# Nanobody variants against a nuclear transport factor 2 family protein

The site on this nuclear transport factor 2 family protein from Variovorax posed a mixed chemical problem. Aromatic and aliphatic side chains lay beside loops bearing charges and exposed backbone, so a binder had to cover nonpolar surface while compensating polar groups for the water they lost. All structures and binding outcomes described here were computed, and none was measured.

Target sequence: MGTTKPQTTNLSPAQALTPQAQGKRIHWSGGINAIEAQEGARQCFTLLHATFDAQGVLQWPRDEQQFIACGAGDYDRDLVALYTLVSFDGRVVGQRMFLGKPVPVIEIEALYRHSDCVQGDEKIPACYSGLLQPRKP

Starting nanobody (VHH): QLQLVESGGGLVQAGGSLRLSCTASGSSFIMGWFRQGPGKEREFVASIKVLSGKTYYVDSVKGRFTISRDNAKNTLYLQMNSLKSEDTAVYYCAAKYTVNTNKWDHWGKGTRVTVSS

In silico complex, binder last:
Amino acid sequence: MGTTKPQTTNLSPAQALTPQAQGKRIHWSGGINAIEAQEGARQCFTLLHATFDAQGVLQWPRDEQQFIACGAGDYDRDLVALYTLVSFDGRVVGQRMFLGKPVPVIEIEALYRHSDCVQGDEKIPACYSGLLQPRKP
Amino acid sequence: QLQLVESGGGLVQAGGSLRLSCTASGSSFIMGWFRQGPGKEREFVASIKVLSGKTYYVDSVKGRFTISRDNAKNTLYLQMNSLKSEDTAVYYCAAKYTVNTNKWDHWGKGTRVTVSS
């Protein structure tokens, strides 16, 4: 048996709204639009989906797809806030209605924060890029 | 591929106003304006974060210049009011398209602004 991470599938959030997508692992990025209050040591984010092209350039698909990412624990609010750009490794676990439309839900396996500054000072939260770990419940 | 095209430069009297535009191809993450005056190094003027709309300005232009963006047209603006002779410069549009660095990764060719007394 391999020790490598399970491979992700190439699904969009809209494509993840089928029963066949349940349990599939994905790699999705986006900007945080909403943060839900925790219940039972869980936190959920709603994101506007973004992708990267072959050169690593950020793209916003025109269909403005959204997804919800949930996980155990709590993230540092100085680093994970509204409008933060993040990437998730996760697993499709369901869907919810958001503003009258179905939106897929993933369980977070990893959260990567992307810097949103242009002058590096690693002590400023806006300039941090990296994997984040939530506080355990 | 990725292009930033400035326009709107010209000759203007001190105290006057001018609006610069920058049309971008592709989606950027942070956009901004720089300028380079005669015999000076290129300096930061203003920036805007695309997602939040949050703006930043160098102190010398605060209250006089306004950066804004039209998301539908993918166009960045700089409204310059109460212009002074020291605002004379070539103005460059800049953008950050990639998340891999903390640097501006793409630049326009510039548009000239001349402020006369």
């Amino acid at each position: 048996m391999g020790t490598t991470k399970p491979q992700t599938t190439n699904l969009s959030p809209a494509q993840a709204l089928t029963p066949q997508a349940q349990g599939k692992r994905i790699h999705w990025s986006g900007g945080i639009n909403a943060i839900e209050a925790q219940e039972g040591a869980r936190q959920c984010f709603t994101l506007l989906h973004a992708t990267f092209d072959a050169q690593g350039v950020l793209q916003w698909p025109r269909d403005e797809q959204q997804f919800i990412a949930c996980g155990a624990g709590d993230y540092d609010r100085d680093l994970v806030a509204l409008y933060t750009l993040v990437s998730f490794d996760g697993r499709v676990v369901g869907q919810r209605m958001f503003l009258g439309k179905p939106v897929p839900v993933i369980e977070i396996e990893a959260l990567y924060r992307h810097s949103d500054c242009v002058q590096g000072d690693e002590k400023i939260p806006a300039c941090y890029s990296g994997l984040l770990q939530p506080r355990k419940p | 591929q990725l292009q930033l095209v400035e326009s709107g430069g010209g000759l203007v009297q001190a105290g006057g106003s001018l609006r610069l535009s920058c049309t971008a191809s592709g989606s950027s993450f942070i956009m901004g304006w720089f300028r380079q005056g005669p015999g000076k190094e290129r300096e930061f003027v203003a920036s805007i974060k695309v997602l939040s709309g949050k703006t930043y300005y160098v102190d010398s232009v605060k209250g006089r210049f306004t950066i804004s963006r039209d998301n539908a047209k993918n166009t960045l603006y700089l409204q310059m009011n109460s212009l002074k002779s020291e605002d004379t410069a070539v103005y460059y549009c800049a953008a950050k398209y990639t998340v891999n660095t903390n640097k501006w990764d793409h630049w326009g060719k510039g548009t000239r602004v001349t402020v006369s007394s």

Residues are numbered sequentially along each chain, not by an antibody scheme. Each design was made from, and compared with, the best design so far, called the reference.

## 1. S27V+F29K

S27V+F29K was predicted to bind more weakly than the starting nanobody, which remained the reference. Binder Phe29 had rested against target Leu58 and Leu85, while Ser27 only grazed the site. The variant could not be placed reliably. A charge beside two leucines was a plausible cause, although the substitutions were not separated.

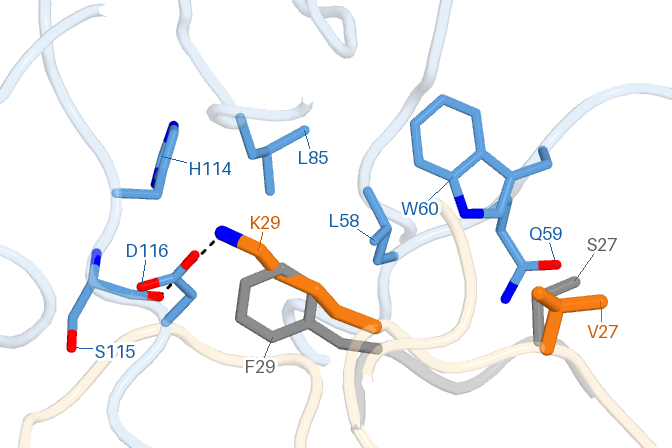
F29K and S27V near target Leu58, Trp60 and Leu85, with old side chains gray, new ones orange and target residues blue. In every panel, a dashed line is a polar contact in that particular model; the description keeps to bonds found in a majority of the models.

## 2. L51F+Y97T

L51F+Y97T was expected to leave affinity about the same and was not kept. Binder Phe51 retained leucine's contacts with target Trp60 and Tyr83 and added Gly31, Ile32 and Leu48. Thr97 preserved the backbone hydrogen bond to target Leu58. Losses along target Cys117 to Gln119 may have offset the extra packing.

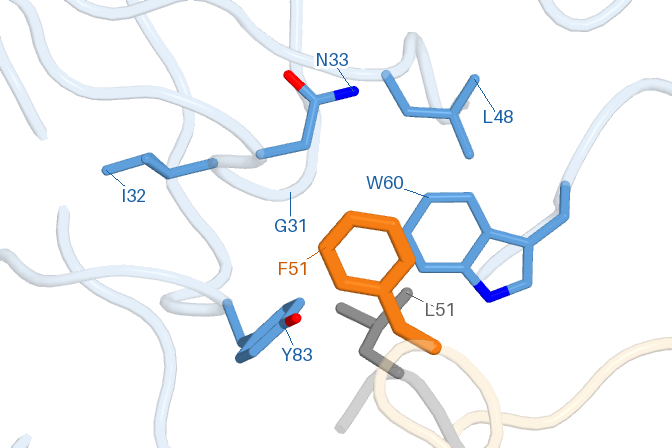
L51F among target Gly31, Ile32, Leu48, Trp60 and Tyr83.

## 3. S27R+L51G

S27R+L51G was expected to hurt, so the reference stood. Binder Leu51 had lain against target Trp60 and Tyr83, and glycine has no side chain to cover those rings. That loss may have mattered, but no dependable pose emerged, and arginine at the peripheral position 27 could also have contributed.

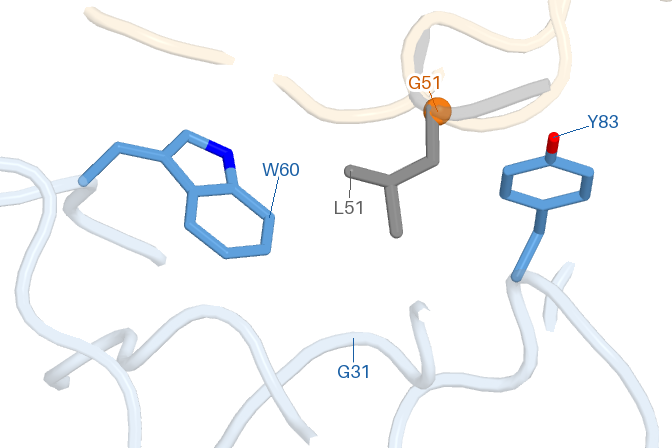
L51G laid onto the earlier design's pose, beside target Gly31, Trp60 and Tyr83.

## 4. T98N+K103E

Predicted binding was essentially unchanged by T98N+K103E, and neither substitution was retained. Binder Thr98 had hydrogen-bonded to the backbone of target Gly56, which Asn98 merely brushed. Lys103 had scarcely reached target Val118, and Glu103 made no lasting contact, which may explain why reversing the charge was tolerated.

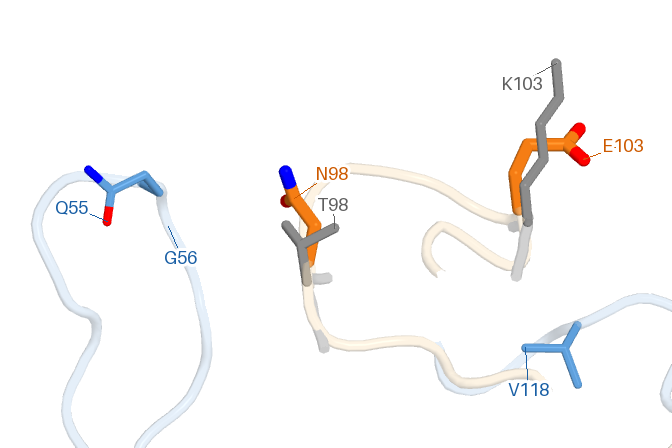
T98N and K103E with target Gln55, Gly56 and Val118.

## 5. I30Y+K96Y

I30Y+K96Y was expected to reduce affinity and was set aside. Binder Ile30 had contacted target Asp116 and Cys117, while Lys96 hydrogen-bonded to the Cys117 backbone and leaned on Val118. The variant's placement was uncertain. Two bulky rings may have crowded this loop, and a positive charge near Asp116 was also removed.

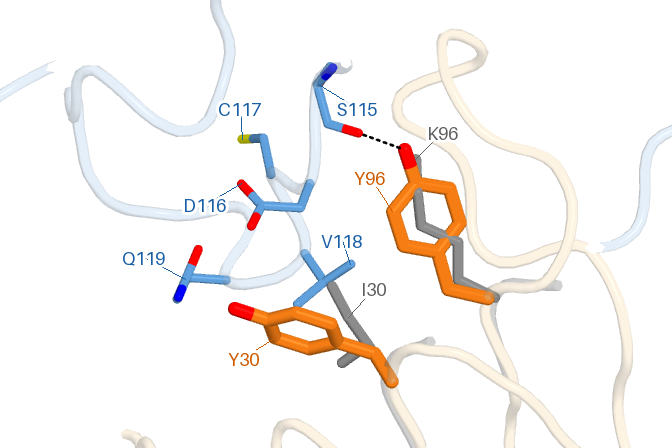
I30Y and K96Y beside target Asp116, Cys117 and Val118.

## 6. F29I+S52I

F29I+S52I was predicted to bind more tightly and became the reference. Binder Ile29 stayed on target Leu58 but gave up phenylalanine's contact with Leu85. Ile52 reached target Gly31 as well as Tyr83, which serine had already touched, and binder Lys54 also met Tyr83. Better nonpolar coverage around that ring may have helped, though neither substitution could be credited alone.

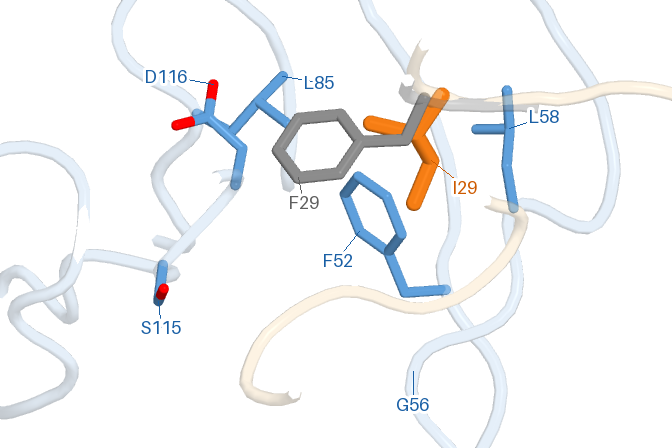
F29I near target Phe52, Leu58 and Leu85.

## 7. I29N

I29N was predicted to bind far more weakly, and Ile29 stayed. The binder's isoleucine had packed against target Leu58, whereas the asparagine variant had no trustworthy pose. Because the two side chains are similar in size, this single substitution pointed to polarity: an amide sheds water at a cost that a leucine side chain cannot repay.

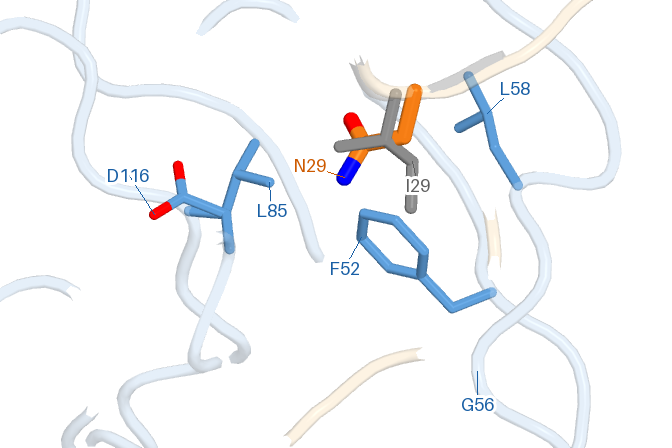
I29N laid onto the earlier design's pose, near target Leu58 and Leu85.

## 8. S28N+N100D

S28N+N100D was expected to make little difference and was not carried forward. Like Asn100, binder Asp100 hydrogen-bonded to target His114 and Ser115, although the bond to Ser129 disappeared. Their similar shapes probably allowed the exchange. Binder position 28 went from a glancing contact with target Leu58 to none that persisted.

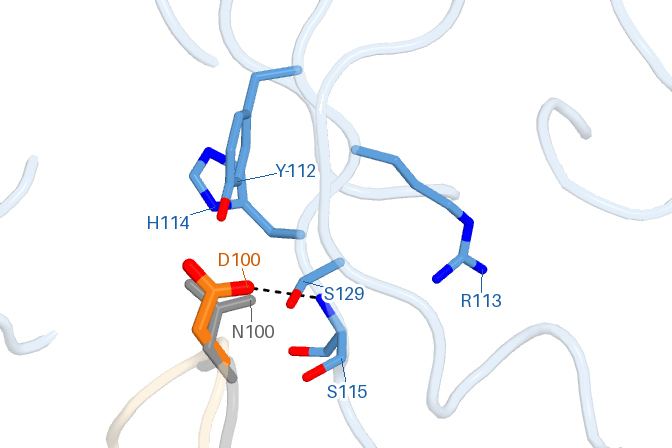
N100D with target His114, Ser115 and Ser129.

## 9. K54R

K54R was expected to hurt, though with some doubt, and lysine was retained. Binder Lys54 had rested on target Tyr83, while Arg54 found no stable partner. Both carry a positive charge, so any penalty more likely reflected side-chain shape.

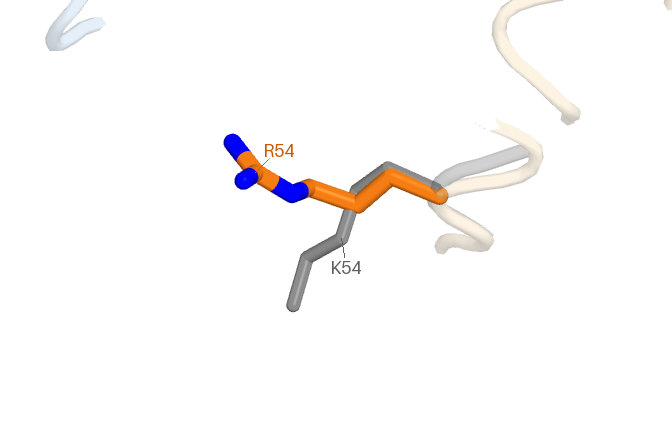
K54R with the old binder laid onto the new pose and no target residue close enough to be drawn.

## 10. Y97T+N100G

Y97T+N100G was expected to reduce affinity sharply, leaving the reference in place. Binder Gly100 lost asparagine's hydrogen bonds to target His114, Ser115 and Ser129, and Thr97 no longer made the backbone bond to target Leu58. Since Y97T had been tolerated alongside L51F, suspicion fell on glycine, which may have loosened the binder loop as well as removing contacts.

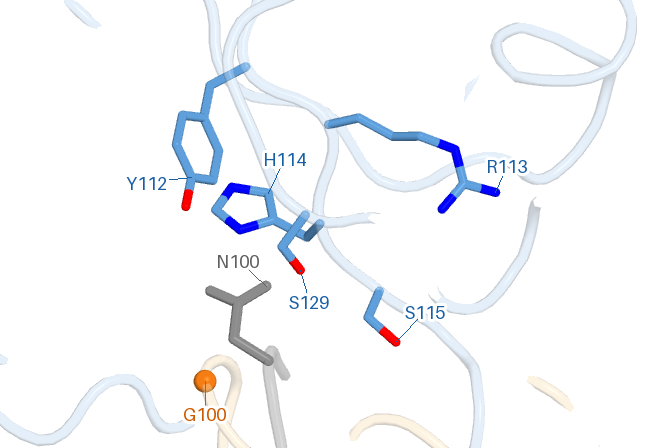
N100G beside target His114, Ser115 and Ser129.

## 11. V99A

With V99A, the nanobody was predicted to bind more weakly, so valine stayed. Binder Ala99 still touched target Phe52 and His114 but lost both the packing and the backbone hydrogen bond that Val99 had made with Gly56. Valine's branched side chain may have filled this space and held its own backbone in position.

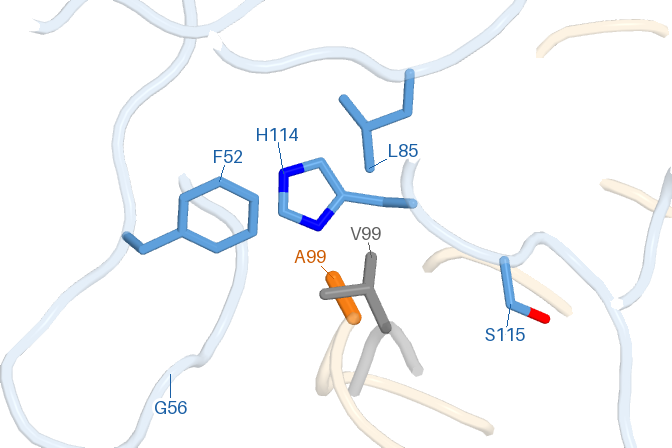
V99A among target Phe52, Gly56 and His114.

## 12. I29E+N102T

I29E+N102T was expected to hurt greatly and was dropped. Binder Ile29 had contacted target Leu58, and Asn102 target Gly120, but the variant yielded no reliable arrangement. A carboxylate at position 29 fitted the poor results with lysine and asparagine there. The share due to Thr102 remained unknown.

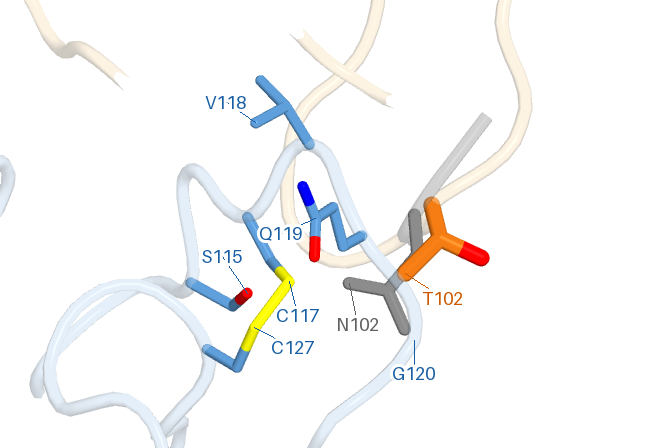
N102T near target Ser115, Cys117, Gly120 and Cys127.

## 13. N100L

N100L was expected to enhance affinity and gave the new reference. Binder Leu100 exchanged asparagine's hydrogen bonds with target His114, Ser115 and Ser129 for packing against Gln55 and Gly56. Binder Ile29 and Leu51 both gained contact with target Leu85, while Lys54 left Tyr83. The old hydrogen bonds may have barely repaid the cost of displacing water, and leucine, unlike glycine, offered packing in their place.

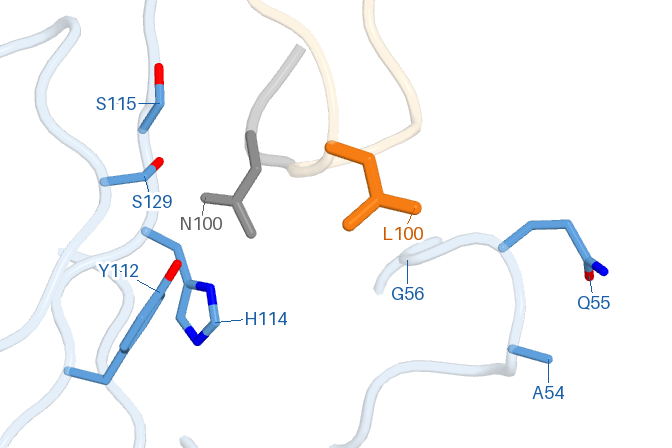
N100L with target Gln55, Gly56, His114 and Ser115.

## 14. I52W+W104M

I52W+W104M was predicted to bind more tightly, and both substitutions entered the reference. In the preceding reference, binder Ile52 had touched only target Tyr83. Trp52 spread across Gly31, Ile32, Leu48, Tyr83, Thr84 and Leu85 and hydrogen-bonded to the Ile32 backbone, a role suited to a broad ring with an NH donor. Binder Met104 kept tryptophan's packing against target Val118 and added a backbone hydrogen bond to it. Either substitution, or both, could have produced the gain.

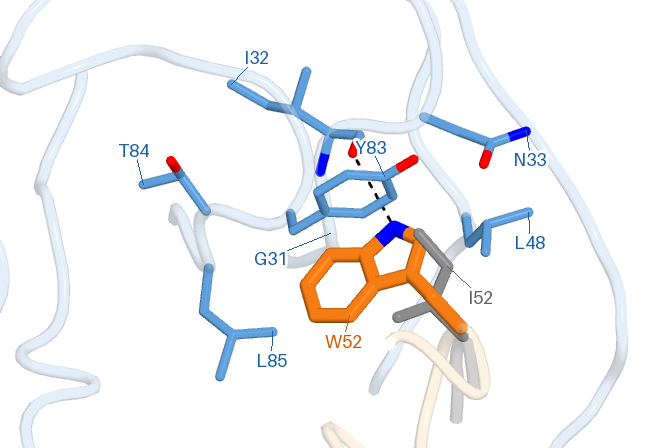
I52W with the old binder laid onto the new pose, near target Ile32, Leu48, Tyr83 and Leu85.

## 15. I30V

I30V was expected to reduce affinity and was not adopted. Binder Ile30 had spanned target Asp116 and Val118, but Val30 reached only Val118. Binder Trp52 also lost target Leu48 and Thr84, and Leu51 lost Arg62, suggesting that removing one carbon altered how the nanobody sat.

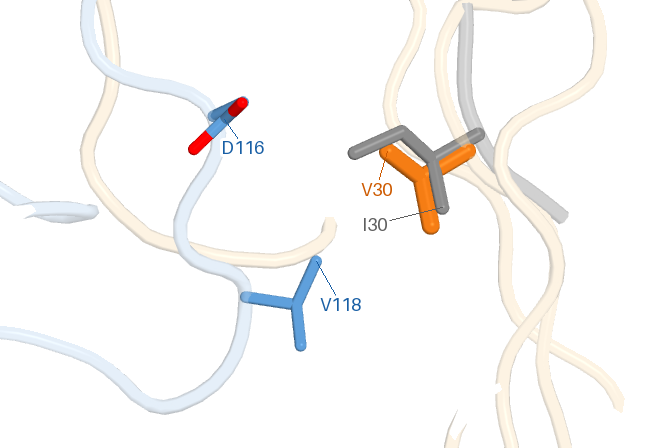
I30V beside target Asp116 and Val118.

## The best design and what the target favored

Design 14 was best overall and was predicted to bind far more tightly than the start, from which it differed by F29I+S52W+N100L+W104M.

Final sequence: QLQLVESGGGLVQAGGSLRLSCTASGSSIIMGWFRQGPGKEREFVASIKVLWGKTYYVDSVKGRFTISRDNAKNTLYLQMNSLKSEDTAVYYCAAKYTVLTNKMDHWGKGTRVTVSS

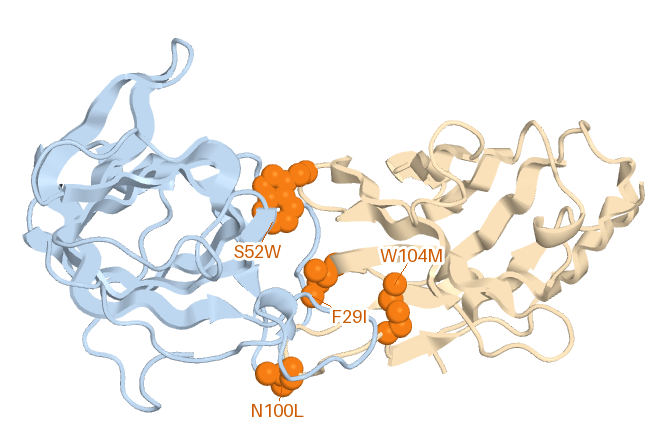
The whole final complex, with the target pale blue, the binder pale orange and side chains that differ from the start as orange spheres.

The predictions favored nonpolar side chains at binder positions 29, 30, 99 and 100. Single substitutions supported isoleucine over asparagine at 29, isoleucine over valine at 30, valine over alanine at 99 and leucine over asparagine at 100. The final contacts did not explain the preference at 29, which had faced target Leu58 in earlier models. Paired substitutions supported, less directly, leucine or phenylalanine at 51, tryptophan at 52 against the strands around target Ile32 and Tyr83, and methionine at 104 beside target Val118.

Polar contacts completed the confidently modelled interface. Binder Lys49 formed a salt bridge with target Asp116, although it was never varied, and binder Asn102 hydrogen-bonded to target Ser115. The backbones of binder Val99, Asn102 and Met104 paired with those of target Gly56, Gly120 and Val118, respectively.

The predictions argued against polar or charged residues at 29 and shorter side chains at 30 or 99. On the weaker evidence of paired substitutions, they also disfavored glycine at 51 or 100 and tyrosines at 30 and 96 together.